# Building against a greasy groove with charged edges: a minibinder for a BLUF domain-containing protein

The target is a BLUF domain-containing protein from Plasmodiophoridae; BLUF domains are best known as flavin-based sensors of blue light. The site poses a mixed chemical problem. Its floor is greasy, with F159, V162 and L166 on one side and F211, I219 and F220 on the other. Around this lie acidic residues (E125, D126, E155, E215) and basic ones (K163, R209). A binder must bury hydrophobic side chains while giving each charge a suitable partner.

Target sequence: MEEGADRTNQGGGQEQQGAALERSSLLDLVRDGIRRQNESRVARIVLVGELASSNDVPAFVNASGDVKAKVDGKLTGIAFVVNKAAFVVLIEGVWGHLVEYMRGLMAANTSGKFLGLTRVLTSVEDVERMFPIWDLRLKRVPKAEQADFSSDNLEQTAFETVKLLLQLGQALSSLNKAKCAEFLDSQKREVTGSVPTSELLTFYAHHPRLFSMEEYLHIFYYKPVQIELDSDRVYPMEGALEF

The 71-residue starting binder lays strand 1 (Y19 to N24) across the groove, backs it with strands 2 and 3, and adds a second helix whose arginines face the target's acidic residues.

Starting binder: DDDDVDDDDDDDDDDSRRYFFLFNDEDADDDTFVTVIIFNLNGNRTRRRYRFDPDGGNDELRRRLRLLRRR

Folding the sequences together gives this model.
């Protein structure tokens, strides 16, 4: 209980010390609350695709790591390179950062030419973050035999692929970073069951019902610039009307 | 005509987790539609179709998809 007699004259010292500590503590609590809320409200995108060749695994791994490091913010998820042939990438974060990841990967591919076809399996915003980390693993998965990948079951197949990946994220959510790495390297069913076969990933990569990464960005990110008439550019009037 | 579609989705508002998929609409000669498939935890699915501008500028569509998710 405070001694009220000195509060006006010495409130600066004790109040200043108490206020500074509480304000710092309160600001930290507010920042943590805002951070947790922002981290739990994320966008999620799942990319599926092929490598250009089996020799392109290092280029893909390096490009993915470089782009992830360049994204300024917390990006979580998982990537699997399957049988040196195909990949699935699940990324979570602020949607603009996911766009930066995809654009960075495309830019790296322009010179490195390590990607084959790459498509968006799912894209959603305002969801709960499911992965506590971001990591990439090279996996060997038994060859799928007699797999019937058709347009008639694309929707169900895509649903099950994403569901298993999110179940993996959920299994990781109680682990620290070191334990996540151990878990991902294990033979646990949550890990082995979540990794799609390379045949399934190739089926997705060639499927015309999935938007390519470039098409997705053109539809959902690209904003045609309204050309400023007269103020900062010299364009014909018909150009401005043809939008 | 084919711009707006579904009143059935209002009854599928229960669960904590739904899965959303964006597919190019293969039924139209016009490839300016996206089909949104929504799976719930029971595996039941519903679908909605949305027109998009193929030249970009689809912020309103993204906003509508976010609102659909928040239900």
């Amino acid at each position: 209980m405070e001694e009220g007699a000195d509060r006006t004259n010495q409130g600066g010292g004790q109040e200043q010390q108490g206020a500074a500590l509480e304000r710092s503590s309160l600001l930290d609590l507010v920042r943590d609350g805002i951070r947790r809320q922002n981290e739990s409200r994320v966008a999620r995108i799942v990319l599926v695709g092929e490598l250009a060749s089996s020799n392109d695994v290092p280029a893909f791994v390096n490009a993915s790591g470089d782009v992830k490091a360049k994204v300024d913010g917390k990006l979580t998820g998982i990537a699997f390179v399957v049988n040196k042939a195909a990949f699935v990438v699940l990324i979570e974060g602020v949607w603009g950062h996911l766009v930066e990841y995809m654009r960075g990967l495309m830019a790296a591919n322009t010179s490195g030419k390590f990607l084959g076809l790459t498509r968006v399996l799912t894209s959603v915003e305002d969801v709960e973050r499911m992965f506590p980390i971001w990591d990439l693993r090279l996996k060997r998965v038994p060859k799928a035999e007699q797999a019937d990948f058709s347009s008639d079951n694309l929707e169900q197949t895509a649903f099950e692929t994403v569901k298993l990946l999110l179940q993996l994220g959920q299994a990781l959510s109680s682990l620290n970073k070191a334990k996540c790495a151990e878990f991902l390297d294990s033979q646990k069913r949550e890990v082995t069951g979540s990794v799609p076969t390379s045949e399934l990933l190739t089926f997705y990569a060639h499927h015309p019902r999935l938007f390519s990464m470039e098409e997705y960005l053109h539809i959902f990110y690209y904003k045609p610039v309204q050309i400023e008439l007269d103020s900062d550019r010299v364009y014909p009037m018909e150009g401005a009307l043809e939008f | 005509d084919d711009d707006d579609v579904d009143d059935d989705d209002d009854d599928d508002d229960d669960d904590s987790r739904r899965y959303f998929f964006l597919f190019n609409d293969e039924d139209a000669d016009d490839d300016t539609f996206v089909t949104v498939i929504i799976f719930n935890l029971n595996g039941n699915r519903t679908r909605r179709r949305y027109r998009f501008d193929p030249d970009g500028g689809n912020d309103e569509l993204r906003r509508r998809l976010r609102l659909l998710r928040r239900r």

All structures here are computer models, and every binding outcome is a prediction scored from those models, not a measurement. Each variant is compared with the current lead, which changes only when a variant is predicted to bind better.

## 1. S16G, F23M and N24P

This variant is predicted to impair binding, so the lead stays. S16, in a loop, has no steady target contact before or after. In strand 1, M23 still packs against the target's L154, E155, R209 and L210. P24 gains L210 but loses N24's backbone hydrogen bond with R209, and the binder's F52 loses F211. The combination doesn't show which change matters.

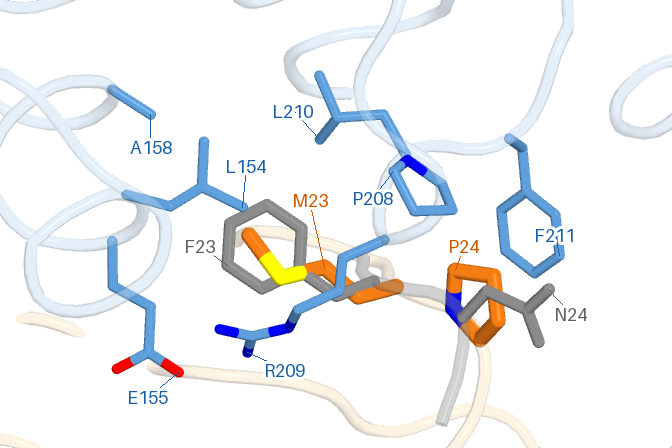
Close-up of F23M and N24P near the target's L154, E155, R209, L210 and F211, with old side chains gray, new ones orange and target residues blue. Only one of the repeated predictions is pictured each time, with dashes for its possible hydrogen bonds; some don't hold up in repeat predictions, and the text doesn't count them.

## 2. N24D and R62Q

Binding is predicted to diminish strongly, and the lead is kept. In the lead, N24 pairs with R209 through its backbone and touches F211, while R62, in helix 2, packs on W95 and F220 and forms a salt bridge with E125. The variant's model is too uncertain to read new contacts. Glutamine carries no charge to offer E125, which probably contributes.

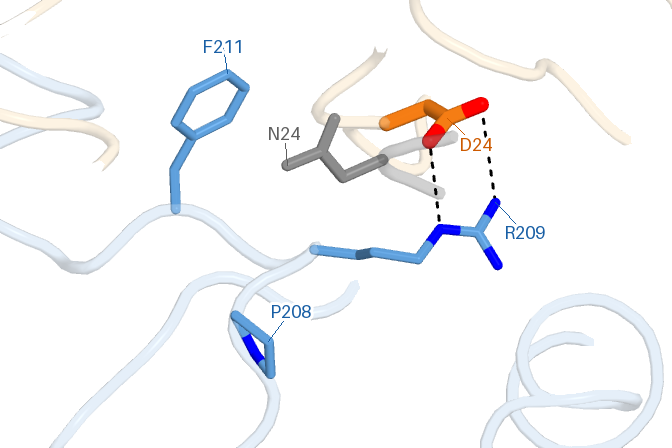
Close-up of N24D near the target's P208, R209 and F211.

## 3. F23E, R45Y and L61I

The trio is predicted to be very harmful and is dropped. F23 sits in strand 1 among L154, E155, R209 and L210; R45, in strand 3, forms a salt bridge with E155 and a hydrogen bond to Q156; L61, in helix 2, packs on F220. No trustworthy interface emerges for the variant. One likely problem is charge: E23 brings a negative group towards E155 just as R45's positive one disappears.

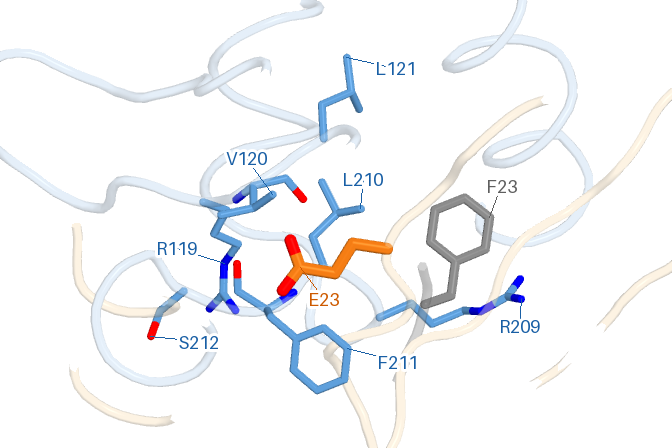
Close-up of F23E, laid onto the earlier design's pose, near the target's R209, L210 and F211.

## 4. F20V and N24P

The pair is predicted to impair binding, leaving the lead unchanged. In strand 1, V20 keeps both the backbone hydrogen bond to T122 and the packing on V124, though with a smaller side chain. P24 again trades the backbone link with R209 for contact with L210, and F52 again loses F211. The two mutations' effects can't be separated.

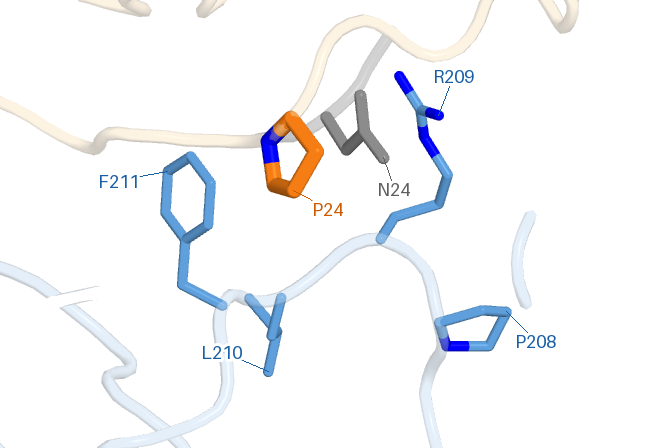
Close-up of N24P near the target's P208, R209, L210 and F211.

## 5. I37H and D55L

Predicted binding falls sharply, and neither mutation is carried forward. I37, in strand 2, packs on E155; D55, in a loop, only grazes H218, Y222 and P224. The variant yields no dependable model of the interface, so the contacts can't explain so large a loss.

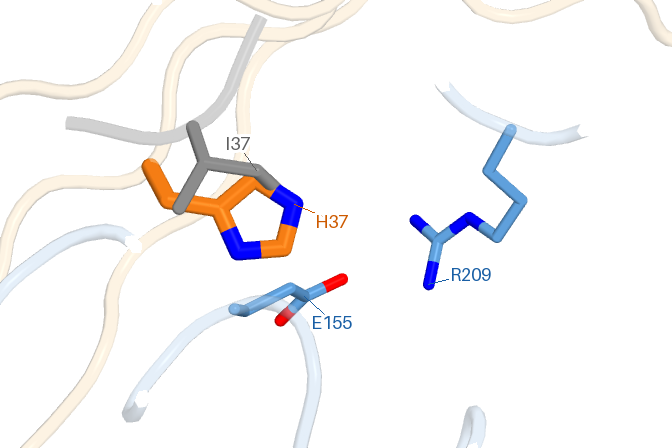
Close-up of I37H, laid onto the earlier design's pose, near the target's E155 and R209.

## 6. N24D and N40S

This variant is predicted to be harmful, and the lead holds. N40, in strand 2, makes only slight contact with F159, and S40 does the same. D24 retains the backbone pairing with R209 and the packing on R209 and F211, but now lies near E215. Repulsion between these two negative charges is the likeliest cost.

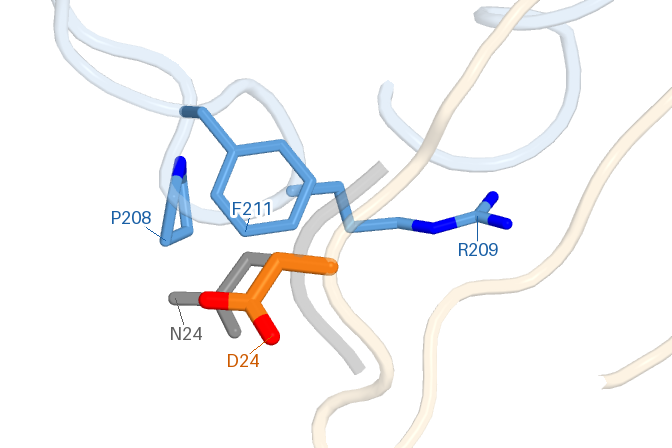
Close-up of N24D near the target's P208, R209 and F211.

## 7. F21L, L22V and R62F

Together these mutations are predicted to diminish binding severely, so they are set aside. In strand 1, F21 packs on T122, A158, F159 and V162, and L22 packs on F220; in helix 2, R62 reaches W95, F220 and E125. The variant's interface can't be modelled with confidence. F62 is hydrophobic but uncharged, so losing the salt bridge with E125 may be part of the problem.

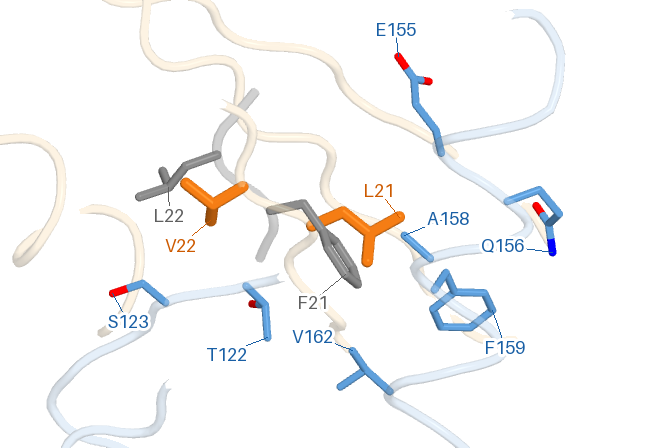
Close-up of F21L and L22V, laid onto the earlier design's pose, near the target's T122, A158, F159 and V162.

## 8. L22Y, F39M and D55L

The variant is predicted to impair binding, and the lead remains. Y22 still packs on F220. In strand 2, M39 keeps F159 but gives up E155 and Q156. L55 touches only H218, lightly. Elsewhere, G57 and D59 lose their links to Y222 and K223, while R69 gains a salt bridge with E125. These mixed changes don't single out a cause.

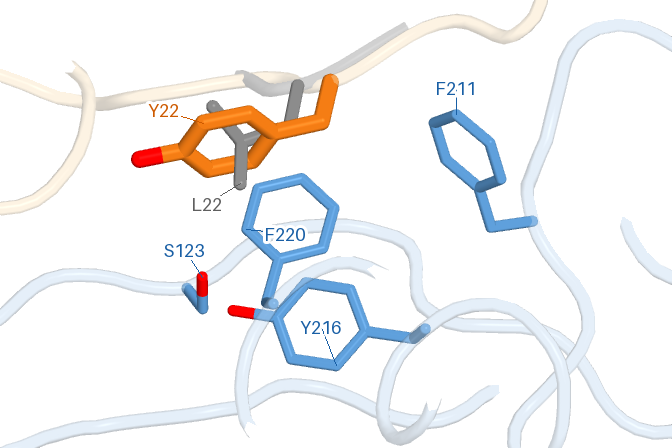
Close-up of L22Y near the target's S123, F211, Y216 and F220.

## 9. V34L, L41E and G57P

This combination is predicted to improve binding, and all three mutations enter the current lead. L34, in strand 2, packs on F211 as V34 did. In the loop after that strand, L41 has no steady contact, whereas E41 forms a salt bridge and a backbone hydrogen bond with K163. P57 exchanges a backbone hydrogen bond with Y222 for packing on it. The new pairing of opposite charges at K163 is a plausible contributor.

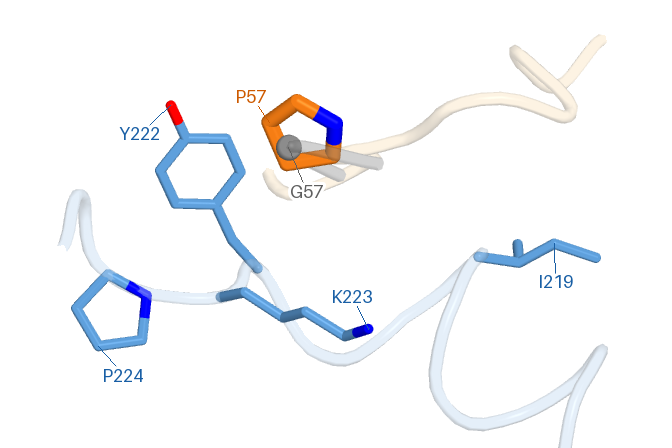
Close-up of G57P near the target's I219, Y222, K223 and P224.

## 10. N24K and R69V

The pair is predicted to boost binding, and both mutations join the lead. K24 keeps the backbone pairing with R209 and the contact with F211, and adds a salt bridge with E215, despite lying near the like-charged R119. In helix 2, V69 packs on V124, as R69 did. Attraction between K24 and E215 probably helps, but neither mutation is isolated.

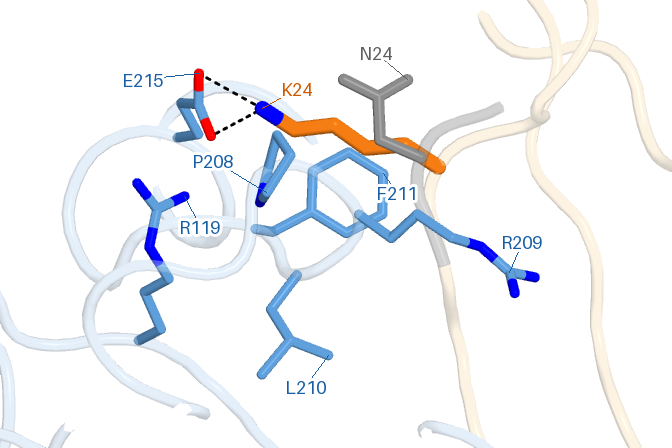
Close-up of N24K near the target's R119, R209, F211 and E215.

## 11. K24L, P57W and R62K

Predicted binding drops steeply, so the lead is unchanged. L24 keeps the backbone pairing with R209 but loses the salt bridge with E215. W57 packs on I219 and F220. K62 still packs on F220 and reaches the backbone of I219, but no longer touches W95 or E125. The pose also shifts. The two lost salt bridges probably contribute, though their shares are unknown.

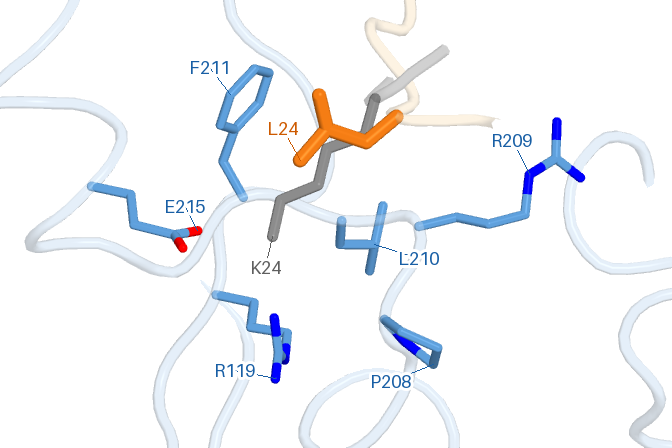
Close-up of K24L near the target's R119, R209, F211 and E215.

## 12. K24P and I37T

This variant is predicted to be harmless, with binding about the same; the lead stays. P24 loses both the backbone pairing with R209 and the salt bridge with E215, but packs on L210. T37 still packs on E155 and adds a hydrogen bond to it, which may offset part of that loss.

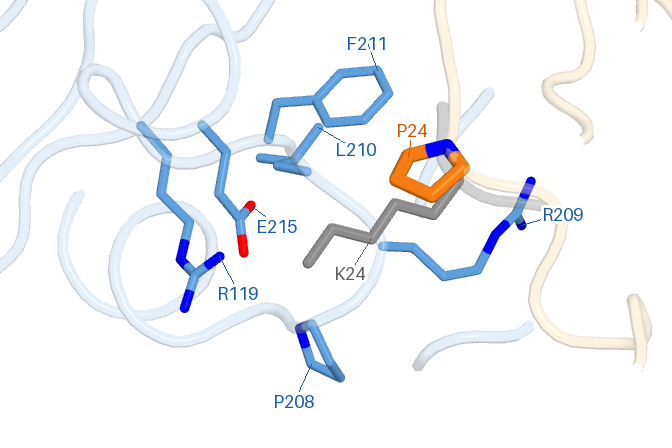
Close-up of K24P near the target's R119, R209, L210, F211 and E215.

## 13. N44R and L61A

The pair is predicted to be very harmful and is not adopted. R44, in strand 3, has no steady target contact, and neither did N44. A61 still touches F220 from helix 2, but the pose shifts. Alanine's smaller side chain probably fills the space beside F220 less well.

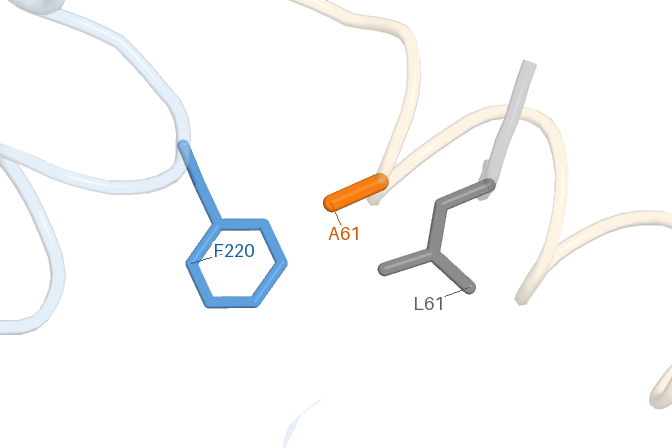
Close-up of L61A near the target's F220, with the old binder laid onto the new pose.

## 14. K24P, G56R and D59P

Predicted binding is essentially unchanged, and the lead is retained. P24 makes the same trade as before. R56, in a loop, gains a backbone hydrogen bond to H218, while position 59, at the start of helix 2, has no steady contact either way. E26 loses its salt bridge with R209, but neighboring D25 gains one, so a negative partner for R209 remains.

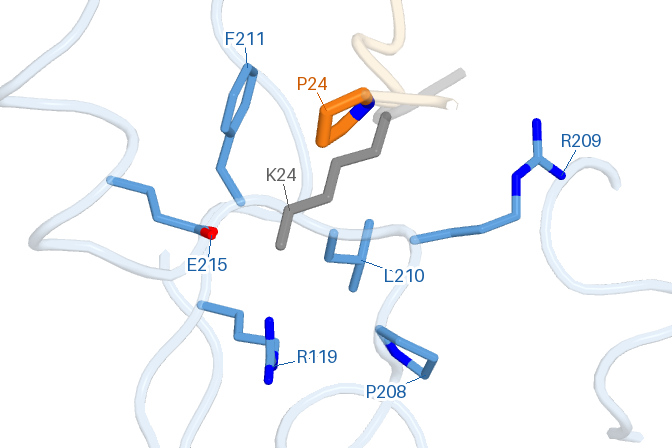
Close-up of K24P near the target's R119, R209, L210, F211 and E215.

## 15. F20W, F39M and V69G

The trio is predicted to impair binding, and the lead stands. W20 keeps F20's contacts with T122 and V124. M39 packs on Q156 and F159 but leaves E155. G69 has no side chain to pack on V124, and E41 loses both links to K163. Less hydrophobic cover and a lost charge pair could each contribute.

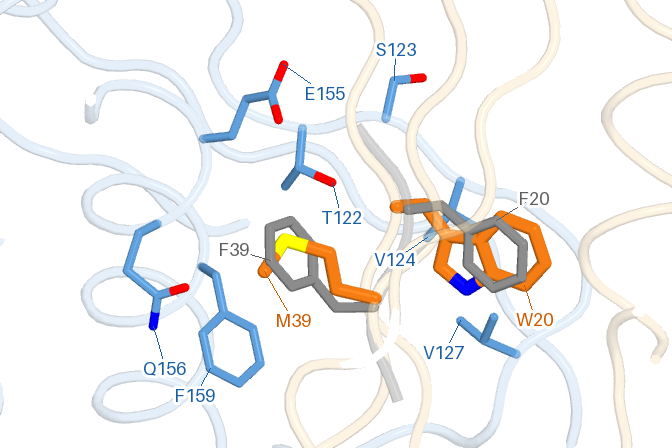
Close-up of F20W and F39M near the target's T122, V124, E155, Q156 and F159.

## 16. R17Q and E26P

These mutations are predicted to be harmless, making no real difference, and the lead is kept. In the loop before strand 1, Q17 makes weaker contact with M130 than R17. P26 still packs on R209 but can't form E26's salt bridge. K24 gains a backbone hydrogen bond to R209, which may compensate.

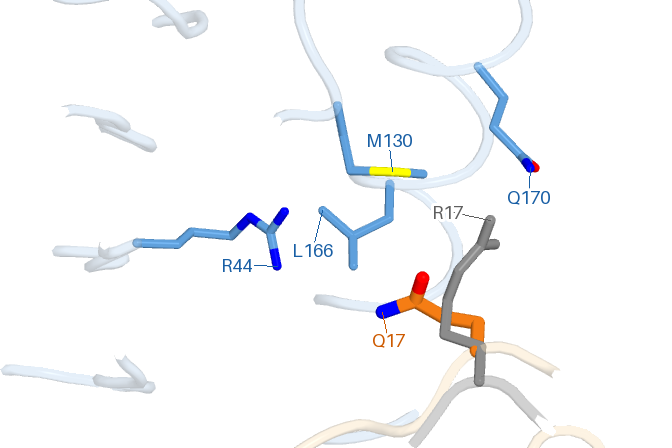
Close-up of R17Q near the target's R44, M130, L166 and Q170.

## 17. L22V, F39A and F52W

Binding is predicted to hold steady, so nothing is carried forward. V22 still packs on F220, and A39 keeps F159 while losing E155. W52, in a loop, packs on H218 as well as I219. The pose shifts, and L34 gains I219 and F220. The added hydrophobic contacts may make up for the smaller side chains.

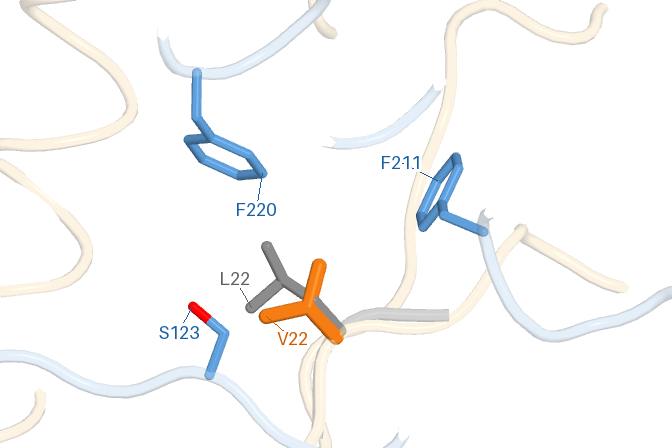
Close-up of L22V near the target's S123, F211 and F220, with the old binder laid onto the new pose.

## 18. F23M, D55N and V69T

This variant is predicted to neither help nor harm binding, and the lead remains. M23 keeps all of F23's packing. N55 makes only light contact, as D55 did. T69 still packs on V124 and gains a hydrogen bond to the backbone of E125. The preserved contacts are consistent with the unchanged prediction.

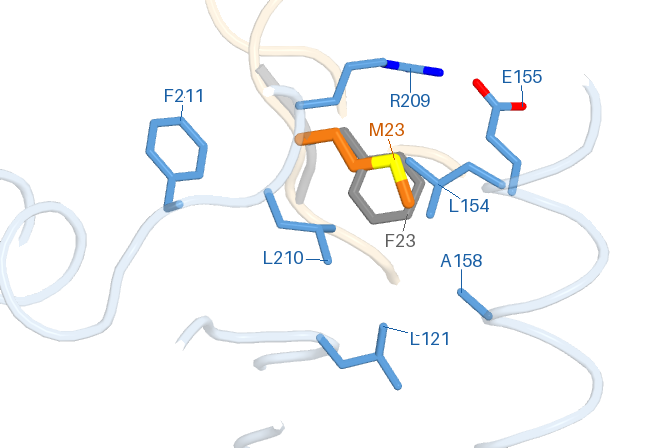
Close-up of F23M near the target's L154, E155, R209, L210 and F211.

## The final design and what this target wants

The overall best is the lead from the tenth variant, carrying N24K, V34L, L41E, G57P and R69V. It is predicted to bind far better than the start, though whether it really binds is unknown.

Final binder: DDDDVDDDDDDDDDDSRRYFFLFKDEDADDDTFLTVIIFNENGNRTRRRYRFDPDGPNDELRRRLRLLVRR

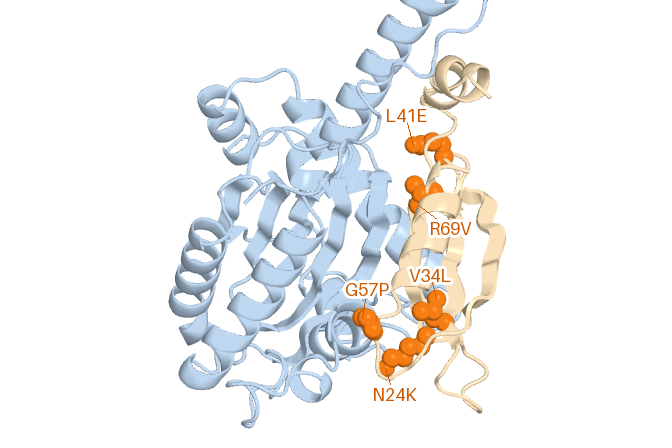
The whole final complex, with the target pale blue, the binder pale orange, and side chains that differ from the start shown as orange spheres.

The predictions favor a hydrophobic strand 1. F21 and L22 cover the target's F159 and F220, and position 23 accepts phenylalanine or methionine, while glutamate appears only in a very harmful trio. In helix 2, L61 looks worth keeping against F220: both replacements come with large predicted losses, though never alone. Position 69 favors a side chain that packs on V124; valine and threonine do, whereas glycine appears in a harmful set.

Charge needs matching. R62 is the most consistent case, since glutamine, phenylalanine and lysine all accompany large predicted losses, though always with other mutations. R45 serves E155, and E41 suits K163. At position 24, lysine suits E215 and aspartate is best avoided; proline is tolerated in the later lead but not in the starting design, so context matters. Leucine at position 55 is also a poor bet, while asparagine seems harmless.